# Fitting a minibinder to a DNRLRE domain-containing protein

How can a small helical protein grip a surface of strands and loops that mixes charged, polar and aromatic side chains? That is the problem posed by this DNRLRE domain-containing protein from Syntrophomonadaceae. Every structure and binding outcome here is a prediction, unsupported by experimental affinity measurements.

Target: MATRISWTTGPIASSSDMSSIRILGLNNTSYTRQVSVRLYDLSFTPKRQIFNNTYSLRPFETLTVNLDVSNLEAWEAQASAFSSSVRFYVTGRSSDGRNRPGTTVMNSELIRF

Starting binder: SPEDEAELRYALKAAVFLAERVPPETAAVLRRAHDAVMADPGDEDLRNRLVAVVMQVEGAYPDIPVDVD

The two are predicted to dock like this:
Amino acid sequence: MATRISWTTGPIASSSDMSSIRILGLNNTSYTRQVSVRLYDLSFTPKRQIFNNTYSLRPFETLTVNLDVSNLEAWEAQASAFSSSVRFYVTGRSSDGRNRPGTTVMNSELIRF
Amino acid sequence: SPEDEAELRYALKAAVFLAERVPPETAAVLRRAHDAVMADPGDEDLRNRLVAVVMQVEGAYPDIPVDVD
């Protein structure tokens, strides 16, 4: 059976300098692929989904999703696709739009679930 | 490709499974997308739409344990 592949950042603690996150996706295949992206606020039990959207990426197309996390104490981002050749990166960003060192979750650091 | 065939097979089964377990308005969207593919299985746009709807609904209802072996 084909398996939908999902990845998570796991729980990430916000800092006072982190206002947004950027989720990048790359469809590194020659086919149109559907990609879903989700964001959870971890201050609730159970965790509260605050974003859920699905995108159609043409061959080799890049996805950029920017999400406000300035009011979150902790968050978790998830992404899904039907191919491991769809790659994801997640980074935290300051209010001036700069990437914050140590908050980037490289594709190899995302947890497959 | 094998991934595309498996993706479509999953999406067709998941749409039926989810439609039985979600509110009526959402079920109707799933059934329309499913039925469109069944009526014209060679149309790649319809297939891509079905997959997108299924993934969107799965994301909205993460507690539904989709099992479509």

The 69-residue binder meets the target through its first and third helices. Each mutant is compared with the parent sequence, meaning the best design so far. Swapped residues always belong to the binder.

## Gly59 to Asp

In helix 3, Gly59 hydrogen-bonds through its backbone to target Gln49. What does adding an acid do?

Predicted affinity falls. Asp59 forms salt bridges with target Arg4 and Arg38, but the Gln49 bond disappears, as do bonds from binder Tyr10 and Gln56. These losses may outweigh the charge pairing.

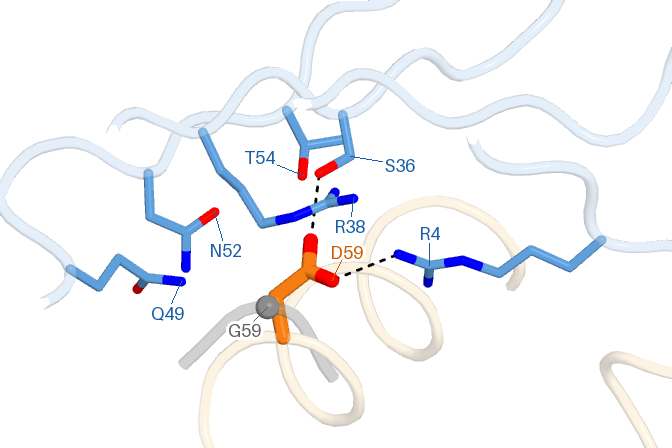
Gly59 to Asp near target Arg4, Arg38 and Gln49, with the old side chain gray, the new one orange and target residues blue. Throughout, dashed lines are the polar contacts of just the one model drawn; a bond that most other predictions lack is treated as absent in the text.

## Ala52 to Ser

Ala52, in helix 3, rests against target Gln34. How does a hydroxyl fare here?

The swap is computed to be unfavorable. Serine keeps the contact but gains no hydrogen bond, so its polarity probably goes unrewarded.

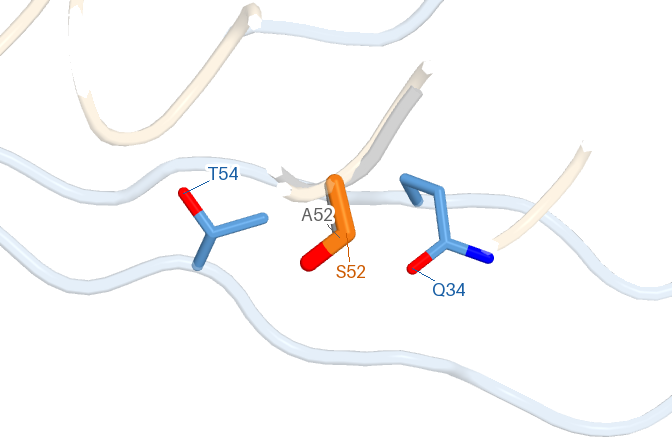
Ala52 to Ser beside target Gln34 and Thr54.

## Ala60 to Met

Ala60, late in helix 3, grazes target Gln49 and Asn52. What about a longer, greasier side chain?

It is expected to reduce affinity. Methionine only brushes Asn52, and helix 1 loses some packing. These polar neighbors seem to offer it little.

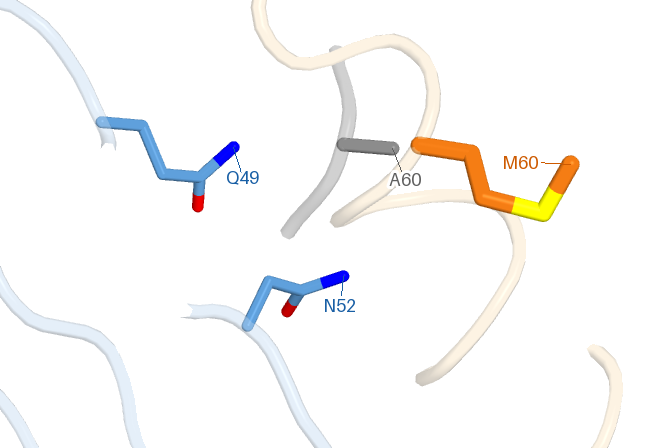
Ala60 to Met near target Gln49 and Asn52.

## Ala6 to Arg and Met55 to Gly

Ala6 in helix 1 touches target Ala2, while Met55 in helix 3 lies against target Gln34, Val35, Ser36, Ser80 and Phe82. What if both change?

Predicted affinity drops sharply, and the binder cannot be placed reliably. Removing methionine's broad contact is a plausible cause, though arginine may contribute.

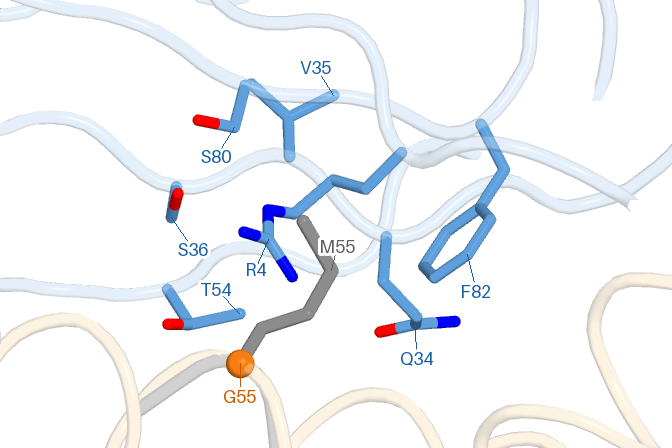
Met55 to Gly, overlaid on the parent's pose, near target Gln34, Ser36 and Phe82.

## Val68 to Thr

Val68, in the binder's tail, has no consistent target contact. Does a polar group of similar shape matter?

This mutant is expected to have lower affinity. Threonine just reaches target Met1, which does not explain the result.

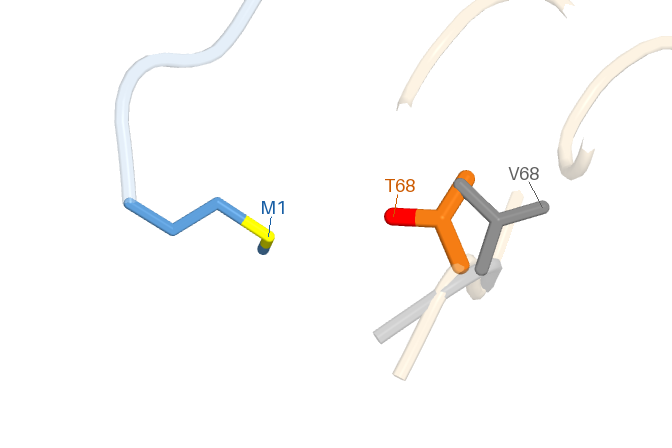
Val68 to Thr near target Met1.

## Gly59 to Ala and Ala60 to Gly

Gly59 bonds to target Gln49, and Ala60 skims that residue and target Asn52. What happens when they trade places?

The exchange is computed to be unfavorable. Ala59 keeps the backbone bond and meets target Arg38, but binder Met55 loses target Ser36. Neither swap can be blamed individually.

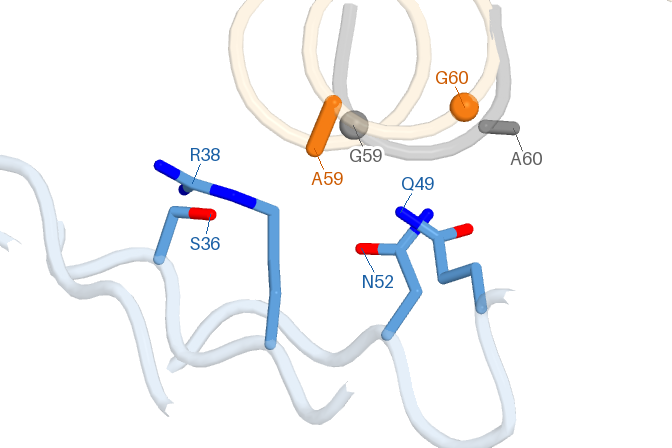
Gly59 to Ala and Ala60 to Gly near target Arg38, Gln49 and Asn52.

## Tyr10 to Lys

Tyr10, in helix 1, hydrogen-bonds to target Arg4 and leans on target Phe82. How does lysine compare?

Predicted affinity declines. Lysine loses both interactions and merely grazes target Thr3. An aromatic ring probably suits this spot better than a positive charge near arginine.

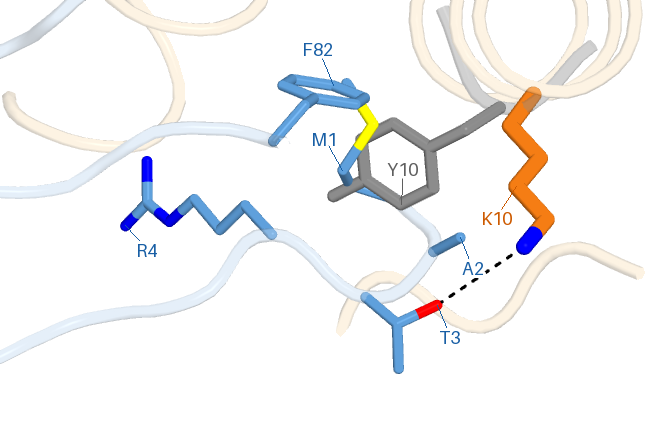
Tyr10 to Lys near target Thr3, Arg4 and Phe82.

## Ala60 to Asp

Ala60 makes only glancing contact with target Gln49 and Asn52. What does a short acid offer?

Predicted affinity is essentially unchanged, and the parent sequence stays. Asp60 hydrogen-bonds to Asn52, but binder Gln56 loses its bonds to that residue, perhaps canceling the gain.

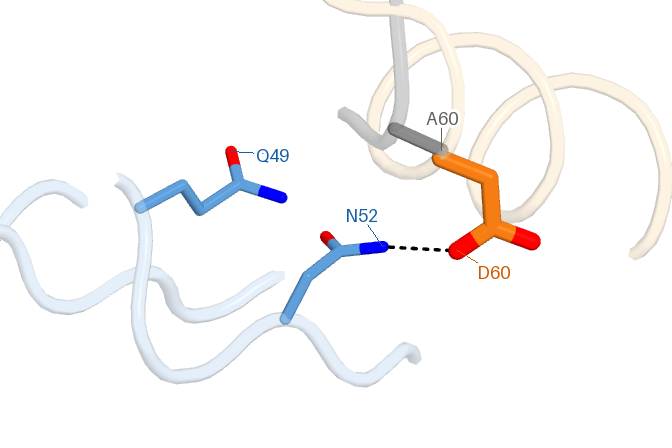
Ala60 to Asp beside target Gln49 and Asn52.

## Met55 to Phe

Met55 spans the target's strands and reaches its Phe82. Can a ring do that job?

The swap is expected to reduce affinity greatly, and no dependable pose emerges. A rigid ring may not fit where flexible methionine does.

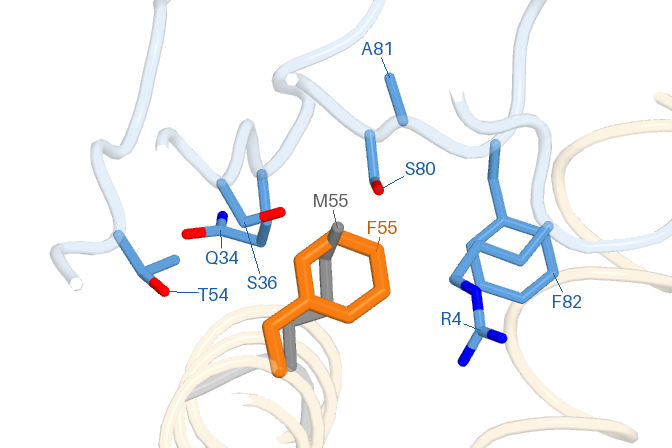
Met55 to Phe among target Gln34, Ser36, Ser80 and Phe82.

## Leu12 to Ile

Leu12, in helix 1, makes no lasting contact with the target. Does its isomer behave differently?

Predicted affinity goes down. Isoleucine also stays clear of the target, so contacts give no explanation, though its branching may suit the helix less well.

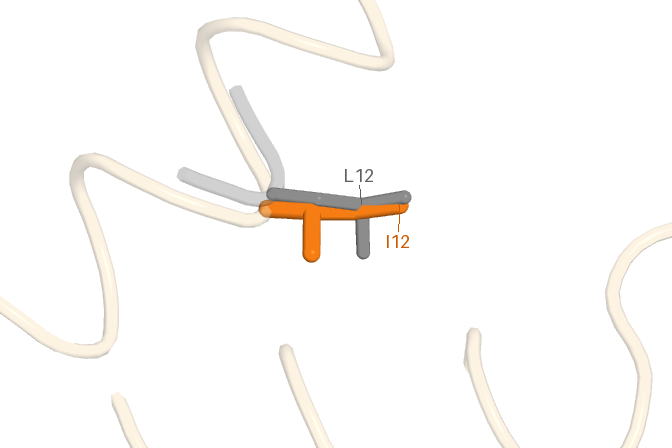
Leu12 to Ile, with no target residue close enough to show.

## Gly59 to Asp and Pro62 to Glu

Gly59 bonds to target Gln49, while Pro62, in the loop after helix 3, brushes target Tyr40. What do acids at both positions do?

Together they are expected to enhance affinity, and this mutant becomes the parent sequence. Asp59 pairs with target Arg4 and Arg38, hydrogen-bonds to target Ser36 and retains the Gln49 bond. Glu62 lies against Tyr40 and hydrogen-bonds to it. Since Asp59 alone is computed to be unfavorable, Glu62 makes the difference, although it is untested by itself.

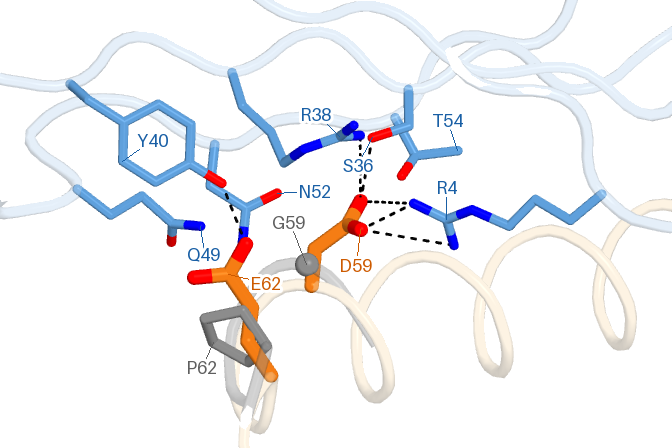
Gly59 to Asp and Pro62 to Glu near target Arg4, Arg38, Tyr40 and Gln49.

## Asp59 to Gln

Asp59 forms salt bridges with target Arg4 and Arg38. How does a longer, neutral amide compare?

Predicted affinity falls steeply. Glutamine hydrogen-bonds to target Arg38 and Thr54, which apparently cannot replace the lost charge pairing.

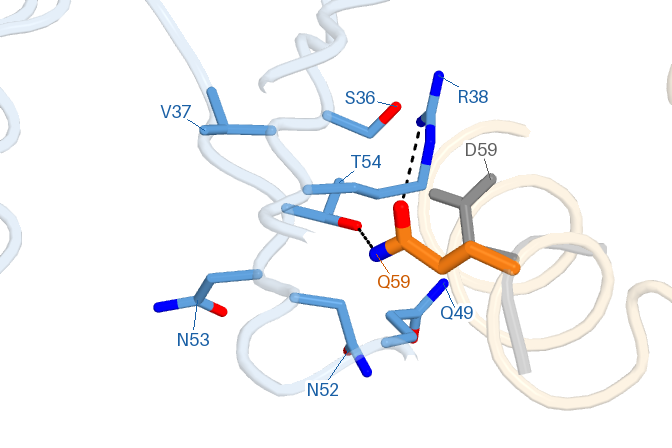
Asp59 to Gln near target Ser36, Arg38 and Thr54.

## Val51 to Ile and Asp59 to Asn

Val51, in helix 3, touches target Gln34 and Phe82, and Asp59 pairs with the target's arginines. What follows from enlarging one and neutralizing the other?

The combination is computed to be strongly unfavorable. Ile51 keeps the same partners, while Asn59 has hydrogen bonds but no salt bridges. Lost charge is the likelier cause, as with glutamine, but the swaps are not separated.

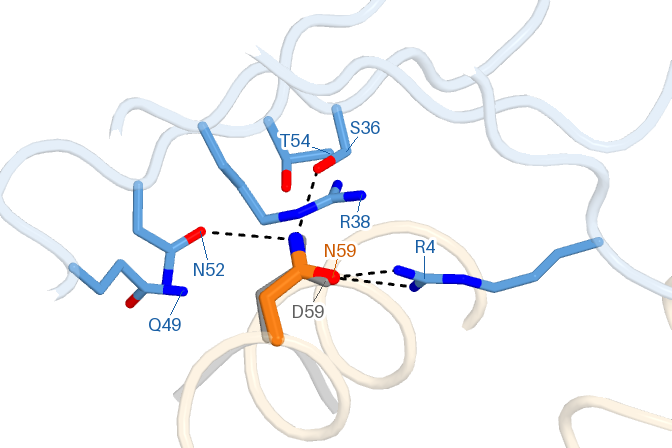
Asp59 to Asn near target Arg4, Ser36, Arg38 and Asn52.

## Ala60 to Asn

Ala60 now only skims target Asn52. What does an amide bring?

Predicted affinity rises, and Asn60 joins the parent sequence. It hydrogen-bonds to Asn52, and binder Glu62 gains a bond to target Gln49. A neutral partner may suit this spot better than aspartate, though that swap was made in a different parent.

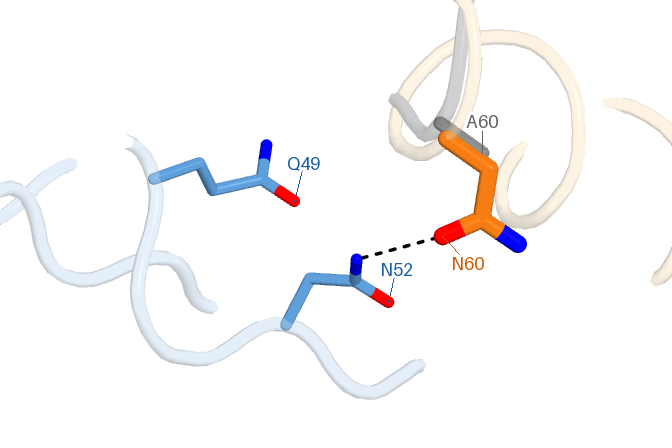
Ala60 to Asn beside target Gln49 and Asn52.

## Met55 to Glu

Met55 covers its original patch and now target Thr54 too. What about an acid of similar length?

A large loss of affinity is predicted, with no trustworthy binding pose. Burying a charge beside target Phe82 is probably costly.

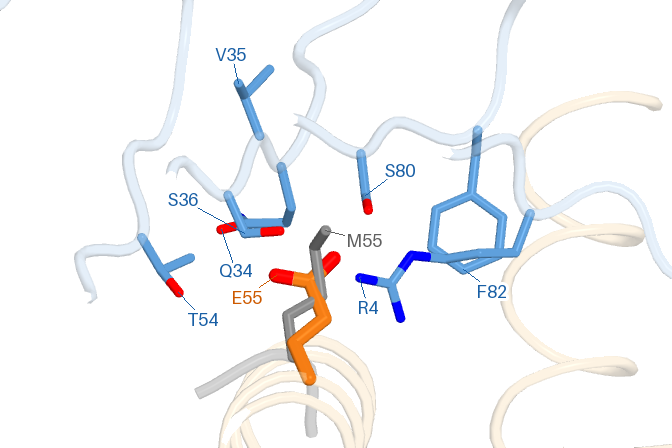
Met55 to Glu among target Gln34, Ser36, Thr54 and Phe82.

## Asp4 to Asn

Asp4, in helix 1, touches target Tyr31 and forms a salt bridge with target Arg33. What happens without its charge?

The swap is computed to be favorable and is carried forward. Asn4 keeps Tyr31 and hydrogen-bonds to Arg33, while binder Lys13 gains contact with target Met1. Binder Glu3 and Glu7 already pair with Arg33, so another acid may be redundant.

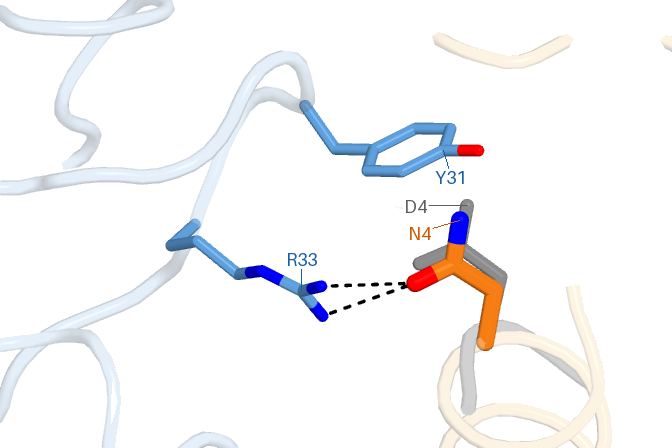
Asp4 to Asn beside target Tyr31 and Arg33.

## Lys13 to Tyr and Glu62 to Lys

Lys13, in helix 1, rests on target Met1, and Glu62 hydrogen-bonds to target Tyr40 and Gln49. How do a ring and a reversed charge fare?

They are expected to reduce affinity markedly. Tyr13 still touches Met1, but Lys62 loses the hydrogen bonds and sits near target Arg4 and Arg38. Repulsion is a likely contributor, although tyrosine's share is unknown.

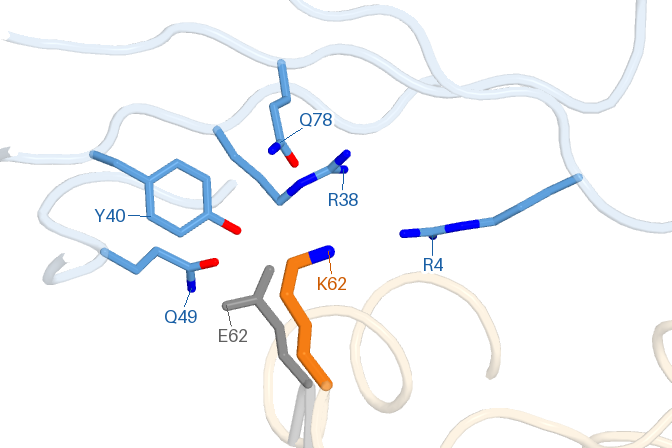
Glu62 to Lys near target Arg4, Arg38, Tyr40 and Gln49.

## Met55 to Asn and Val68 to Phe

Met55 sits centrally against the target's strands, while Val68 grazes target Met1. What does replacing both do?

Predicted affinity plunges, and the binder's placement becomes uncertain. The other Met55 mutants suggest that short, polar asparagine is responsible, but Phe68 cannot be ruled out.

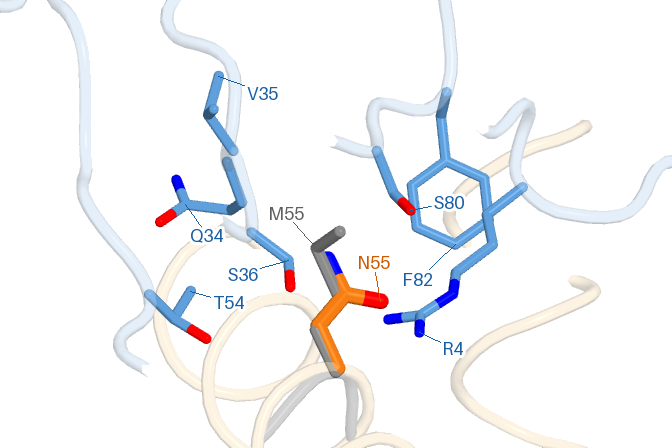
Met55 to Asn, overlaid on the parent's pose, near target Gln34, Ser36 and Phe82.

## Glu62 to Gln

Glu62 lies on target Tyr40 and bonds to it and to target Gln49. How much does its charge matter?

Removing it is computed to be highly unfavorable. Glutamine keeps only the Tyr40 hydrogen bond, and helix 1 loses some packing. Together with the lysine mutant, this suggests that the nearby arginines favor an acid.

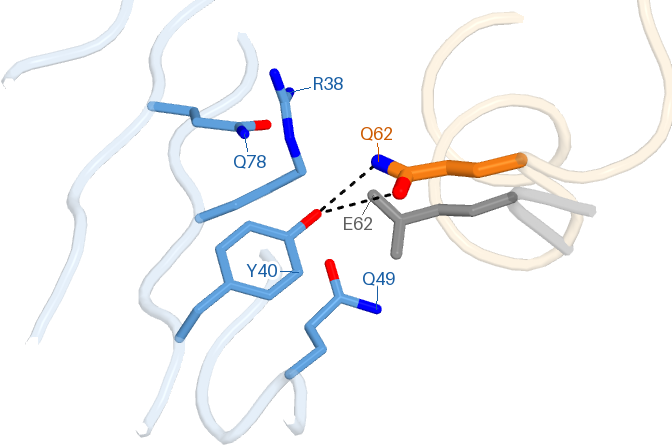
Glu62 to Gln near target Arg38, Tyr40 and Gln49.

## What this target wants

The best design carries Asn4, Asp59, Asn60 and Glu62. Its interface is modeled confidently, and its predicted affinity is far above that of the starting binder.

Final binder: SPENEAELRYALKAAVFLAERVPPETAAVLRRAHDAVMADPGDEDLRNRLVAVVMQVEDNYEDIPVDVD

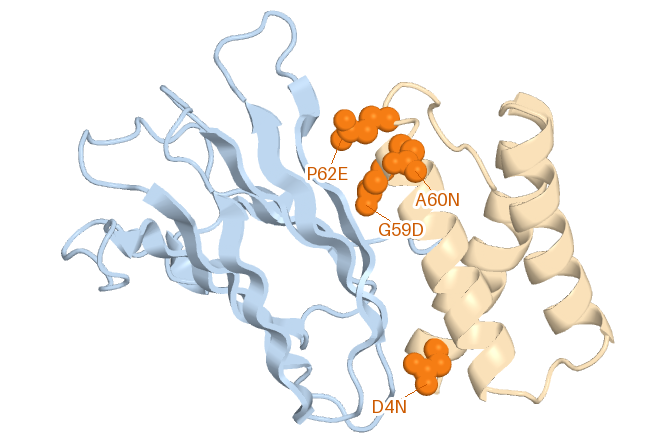
The final complex, with the target pale blue, the binder pale orange and side chains that differ from the start as orange spheres.

The predictions favor a flexible, nonpolar center. Binder Met55 lies across the target's strands and Phe82, flanked by Val51 and Ala52, while binder Tyr10 adds a ring against Phe82. Every mutant lacking Met55 loses a reliable pose.

They also favor acids toward target Arg4 and Arg38. Binder Glu58 and Asp59 supply the salt bridges, and Glu62 sits nearby on target Tyr40, with Asp59 paying off only in Glu62's company. Neutral amides are preferred at binder position 60, facing target Asn52, and at position 4, where neighboring acids already serve target Arg33.

The computed results argue against replacing Met55, neutralizing Asp59 or Glu62, putting lysine at positions 10 or 62, and adding serine at 52 or methionine at 60. Even conservative swaps at Leu12 and Val68, away from the main interface, are predicted to cost affinity.